Side-chain swaps in a nanobody against a Streptomyces subtilisin inhibitor domain

The surface covered by the nanobody consisted of short helical stretches, adjoining loops and a little of one strand in a subtilisin inhibitor domain-containing protein from Streptomyces laurentii. All structures were modelled, and every effect on binding was read from a computed interface score rather than measured.

Target sequence, possibly a single domain of the protein: MTLFSSPRTALSRLLLPAAALLLTVPAAPAHASGNWVQATVTDATGGSTTARLTCSPPQGHPHAAEACKQLAAVQGQISAIPADTSVSCGAVYDPVTASASGVWDGHRITYKKTFSNACLMRASTRAVFALDA

Starting nanobody (VHH): DVQLVESGGGVVQPGGSLRLSCVASGYISNIVTMGWYRQAPGKEREKVAHIAVNGNTRYADSAKGRFTISRDESKNTVYLQMNSLRPEDTAAYYCRAIDFSTFKYYWGQGTLVTVSS

Folding the sequences together gives this model.
């Protein structure tokens, strides 16, 4: 009775299913086939802040839900985001570069633009580059 | 609210052409994206093409090279020029608009396109 019910036998059986679990490793990101964007803001000193935004569900970004709604409205085309013309930005020159890469509805997206200051970046890109660094 | 009115659907032979129109009216100052979707009998609605306010366009693979989306900014009208039509293009075609301030999606009632010999 002792050898046939040993915990070692049960552990061996669990280890064998580990191989079957490897066959399911694929839970690896239903290929992250959802909508996502990696956004980076680089300041004049070369310092940068990066967030990886996902949208199903919205996570990984300080303003994930809002950024996802704004991207959905332009179908992932960041350059199509309408600027907020109600914002008055000063003429201070302190350049920032907004850059992004990702996938939206199965299409690769890229974006890069340098703004004269962060206010102009926020007015032009809304929440997408609001990375709160 | 926003209203979308489609027109230009009809019956056409394979290889023919149709031009669909979608006129947007109402509170349209915040509409940022307009596009065309279609639904064939027994199928899910699928994107055909869209155009953003900055003029950027995108097409489904099935539409590339045959269909052209365009916009007349002065009349708040979006067109879908459909060339080299095939029986597989038979569907109800719907216009969709997206408001950037409310994130509401608006749909037209649809226009029927039938491609048959």

Residues were numbered sequentially along each chain, not by an antibody scheme. All swaps were in the nanobody, and each variant was built on and compared with the working design, the best found up to that point.

N54D, in CDR2, gave far weaker predicted binding than the starting design. N54 had hydrogen-bonded to the backbone of target S79 and lain against target A80, whereas the variant found no reliable pose. Aspartate adds a charge and lacks the amide's hydrogen-bond donor, and either change may have been responsible.

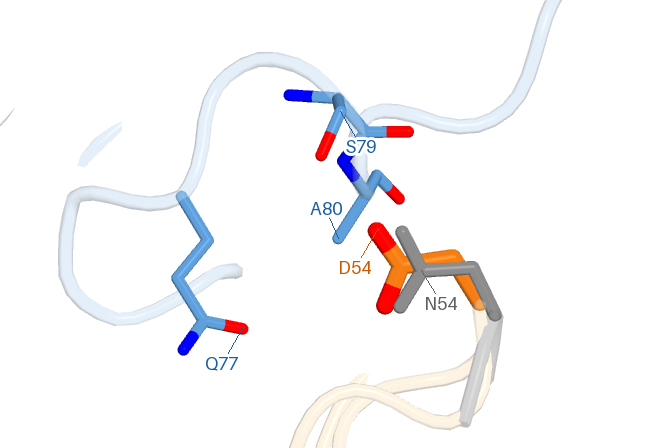
N54D laid onto the earlier pose near target Q77, S79 and A80, with the old side chain gray, the new one orange and target residues blue. Throughout, dashed lines are the polar contacts of just the one model drawn; the text follows the consensus of the predictions, so the two can differ.

F100I, in CDR3, was far inferior by the score. F100 had nestled among target Q70, A73, I81, P82 and R126, and with isoleucine the complex could not be modelled with confidence. Hydrophobicity alone apparently could not replace the broad, flat ring.

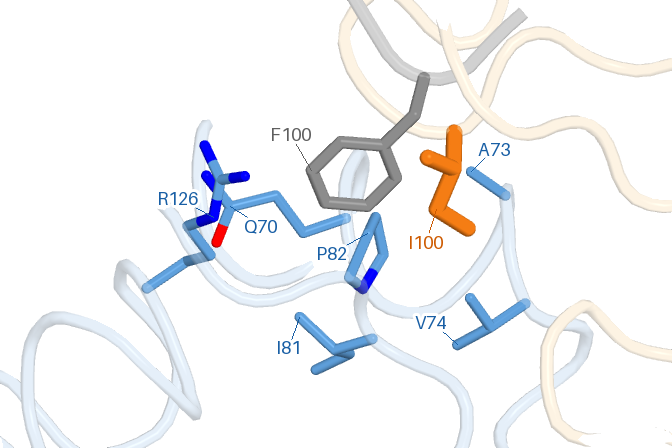
F100I on the earlier pose, with target Q70, A73, V74, I81, P82 and R126.

F100P+F103R was expected to be a much weaker binder. It removed both CDR3 phenylalanines, including the one resting on target K69, Q70 and A73, and no dependable pose remained. Proline could have distorted the loop and arginine could have been repelled by target K69, but the effects were not separated.

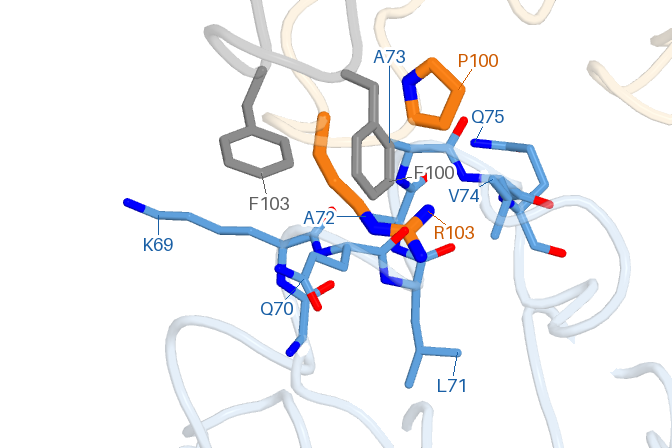
F100P+F103R on the earlier pose, beside target residues C68 to Q75.

With N54K+R96W, predicted binding was weaker. The nanobody adopted another pose, in which K54 touched target D132 instead of S79 and A80. In CDR3, R96 had only grazed target Q75, and W96 made no lasting contact. Neither swap could be blamed alone.

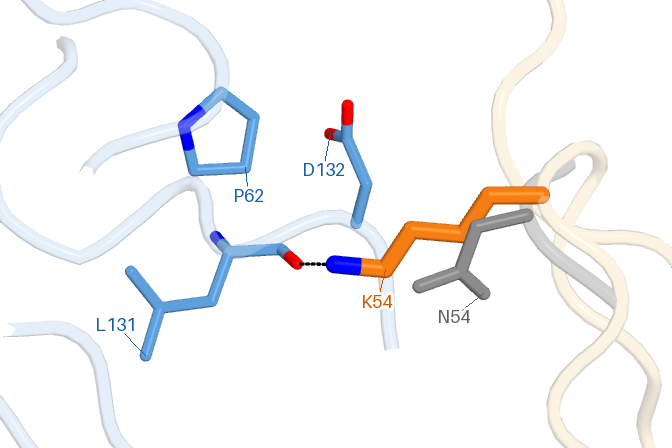
N54K, with the old binder laid onto the new pose, near target P62, L131 and D132.

H50Q, in CDR2, was much inferior by the score. H50 had leaned on target Q75, and glutamine left the placement of the nanobody uncertain. It could in principle have hydrogen-bonded there, and the contacts did not explain the loss.

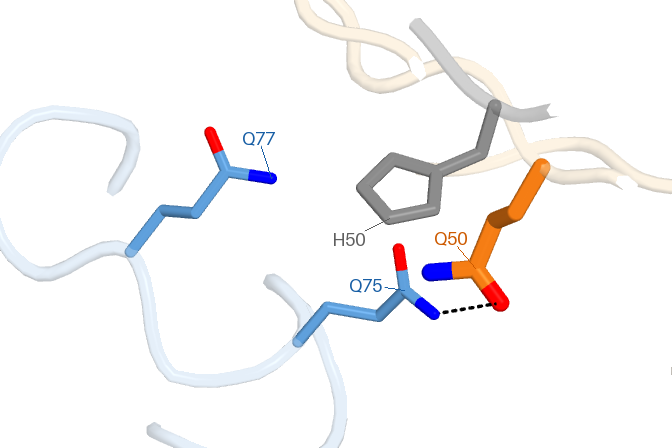
H50Q with target Q75 and Q77.

For N54A, predicted binding was far weaker. Alanine has no polar side chain with which to replace the bond to the backbone of target S79, and no credible pose emerged. Since removing the amide without adding charge was also costly, the amide itself seemed to matter.

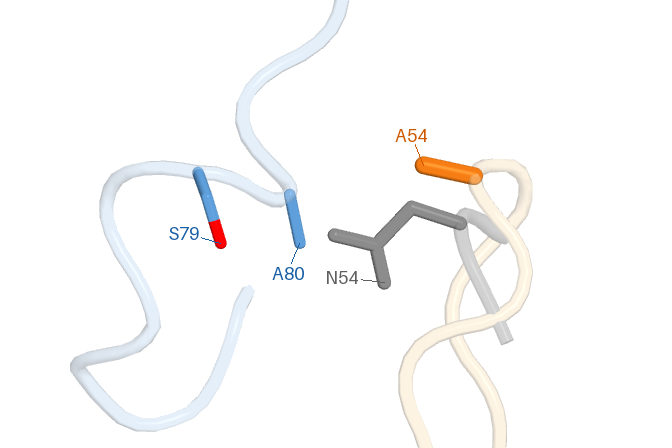
N54A with target S79 and A80.

T33A+F100S was expected to bind much more weakly. It removed the hydroxyl of CDR1 residue T33, which had hydrogen-bonded to the backbone of target A73, along with the F100 ring, and the pose became unreliable. Given the earlier result at position 100, losing the ring might have sufficed.

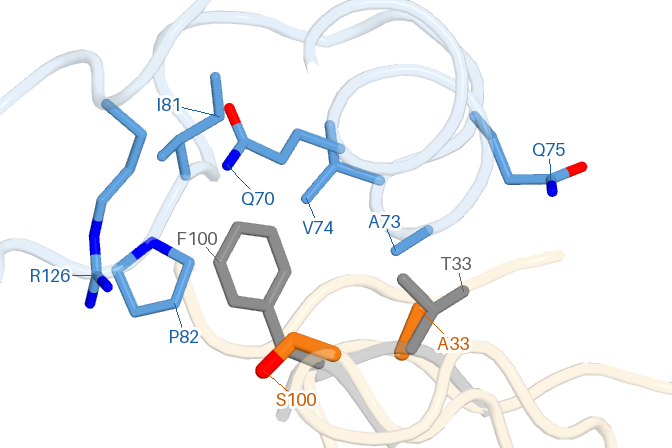
T33A+F100S on the earlier pose, with target residues including A73, I81, P82 and R126.

F100L was inferior by the score. The nanobody settled differently, with L100 against target D132, away from the patch around target I81 and P82 that F100 had covered. Like isoleucine, leucine seemed unable to stand in for the aromatic ring.

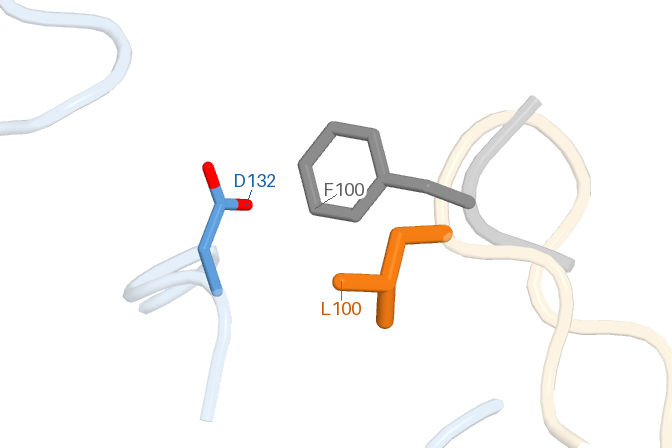
F100L, with the old binder laid onto the new pose, near target D132.

H50S gave stronger predicted binding and became the working design. Where histidine had simply packed against target Q75, serine hydrogen-bonded to it. Other binder residues gained as well: T33 reached target Q75, N56 bonded to target Q77, and R58 bonded to the backbone of target Q75. A small polar side chain probably let this target loop sit closer, as the longer glutamine could not.

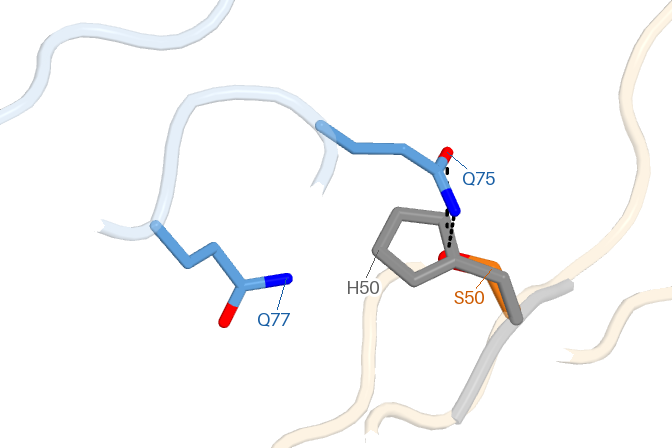
H50S with target Q75 and Q77.

S50W+F103W was far inferior to this new working design by the score. It gave up the serine's bond to target Q75, enlarged the ring lying on target K69, Q70 and A73, and yielded no trustworthy pose. Crowding at position 50 was a plausible cause, though it was not isolated.

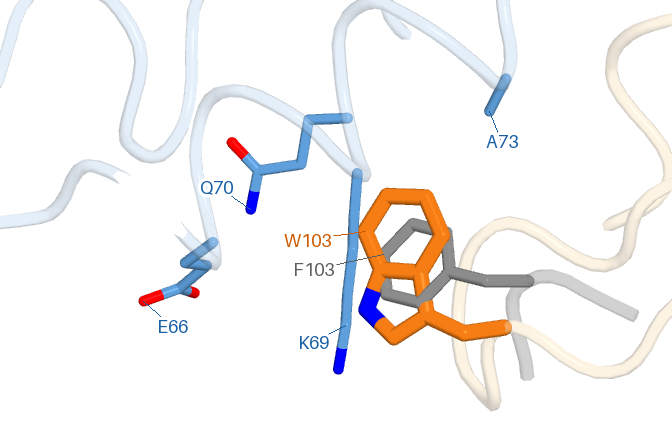
The F103W swap with target E66, K69, Q70 and A73.

A52L+F103W was expected to be a weaker binder. In CDR2, A52 had scarcely reached target A80, while L52 packed against target V74, Q75 and Q77. W103 kept the same partners as phenylalanine, but N54 lost its bond to the backbone of target S79. Either larger side chain might have displaced the nanobody enough to break it.

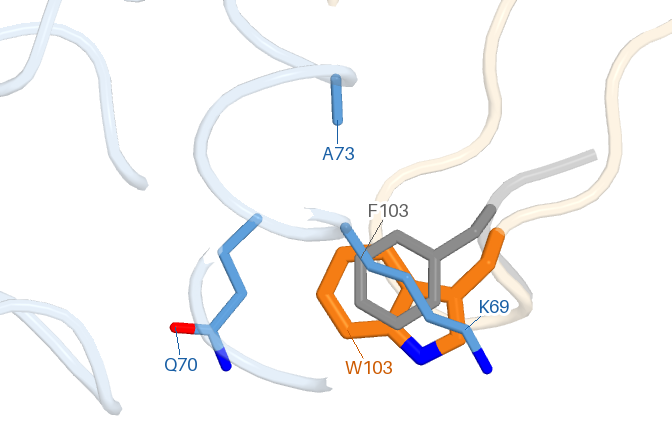
The F103W swap with target K69, Q70 and A73.

R58I+D99T was superior by the score, and both swaps were carried forward. In CDR2, R58 had bonded to the backbone of target Q75 and touched target Q77 and H107; I58 retained only the packing on Q77. In CDR3, T99 brushed target A73, where D99 had had no stable partner, and T33 lost touch with target Q75. The contacts did not explain the gain, although removing two charged groups may have lowered the cost of shedding water at the interface.

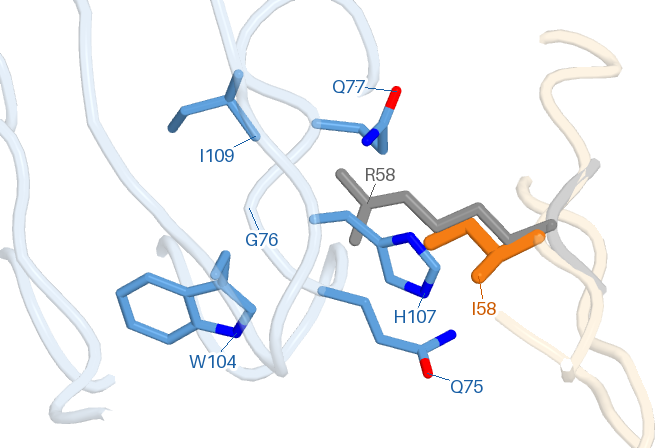
The R58I swap with target residues including Q75, Q77 and H107.

With V32Y, in CDR1, predicted binding was far weaker. Valine had fitted against target A73, V74 and P82, and the tyrosine variant could not be placed confidently. This hydrophobic spot probably had no room for a large ring.

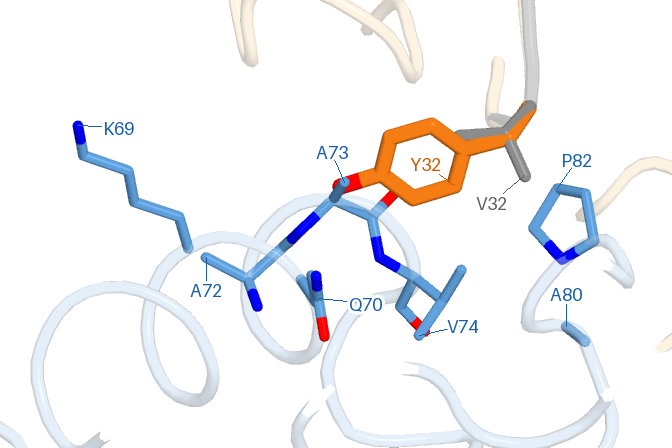
V32Y on the earlier pose, with target residues including A73, V74 and P82.

T33N+F100L was much inferior by the score. It altered the residue bonded to the backbone of target A73 and again removed the ring beside target I81 and P82, leaving no convincing pose. F100L had already been unfavorable in the starting design, so the share due to T33N remained unclear.

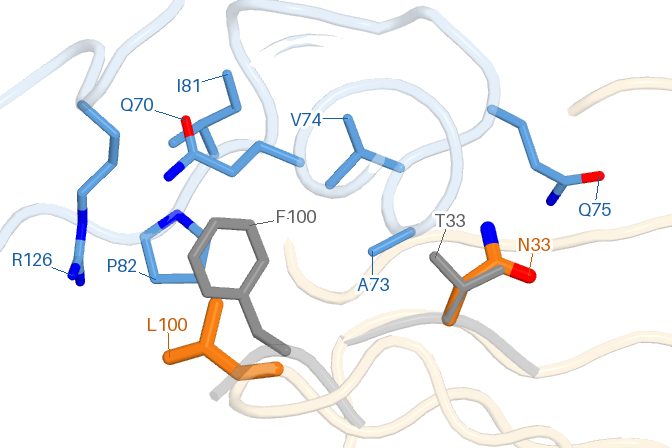
T33N+F100L on the earlier pose, with target residues including A73, I81, P82 and R126.

S50N+R96N was expected to bind more weakly. N50 still touched target Q75 but without serine's hydrogen bond, and N96 lost arginine's marginal contact with the same residue. The missing bond offered a likely explanation, although the swaps were made together.

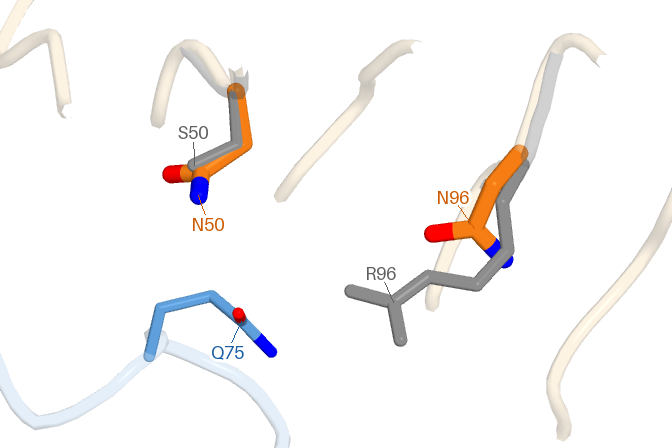
S50N+R96N, with the old binder laid onto the new pose, near target Q75.

For S50K+I58S, predicted binding was much weaker. The serine bonded to target Q75 became long and charged, the isoleucine on target Q77 became small and polar, and no reliable pose was found. This fitted a preference for a small residue at position 50 without proving it.

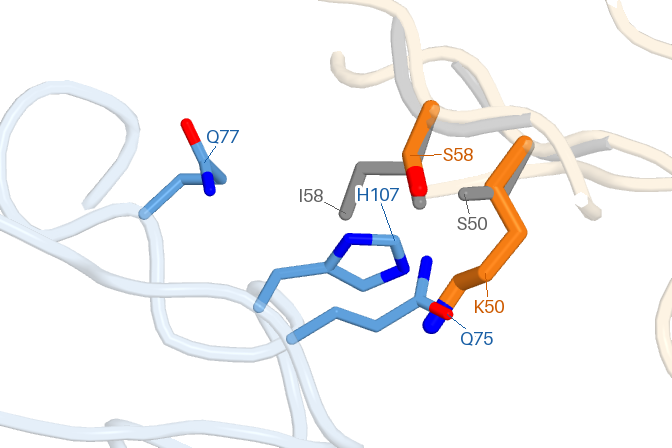
S50K+I58S on the earlier pose, with target Q75, Q77 and H107.

A52L+R96E was superior by the score and became the working design. The pose shifted, L52 packed against target V74, Q77 and A80 where alanine had hardly touched A80, and T33 regained target Q75. E96, like arginine, only skimmed target Q75. This time N54 kept its bond to the backbone of target S79. Leucine plausibly filled spare space, which would point to F103W in the earlier loss with A52L, but the partner swap and the background both differed.

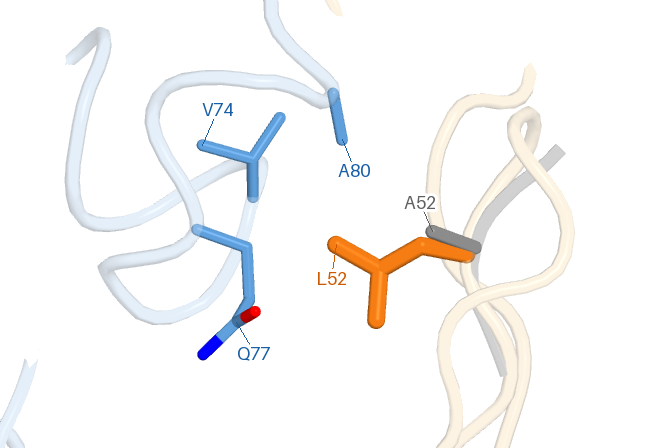
The A52L swap, with the old binder laid onto the new pose, near target V74, Q77 and A80.

That variant was the best overall, carrying H50S+A52L+R58I+R96E+D99T. It had a confidently modelled interface and was expected to be a far stronger binder than the starting design.

Final nanobody: DVQLVESGGGVVQPGGSLRLSCVASGYISNIVTMGWYRQAPGKEREKVASILVNGNTIYADSAKGRFTISRDESKNTVYLQMNSLRPEDTAAYYCEAITFSTFKYYWGQGTLVTVSS

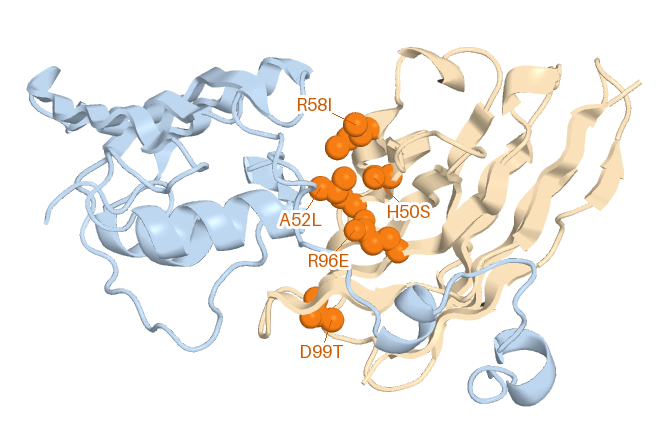
The final complex, with the target pale blue, the binder pale orange and side chains that differ from the start as orange spheres.

Overall, the predictions favored a binder that covered the target patch from K69 to V74, together with I81 and P82, with nonpolar side chains. Phenylalanine at binder position 100 was central, flanked by compact V32 and by I98 and F103, while T33 bonded to the backbone of target A73. Along target Q75 to A80, they favored short polar groups: serine at binder position 50 for target Q75, asparagine at 54 for S79, and asparagine at 56 for Q77 and S79. Framework residue K47 also bonded to target Q75. Aliphatic L52 and I58 packed alongside, with I58 reaching target H107 in the final model, though each had entered with a partner swap, as had E96 and T99. The predictions argued against non-aromatic residues at position 100, a bulky ring at 32, side chains larger than serine at 50 and loss of the amide at 54, and less firmly against replacing T33 or F103.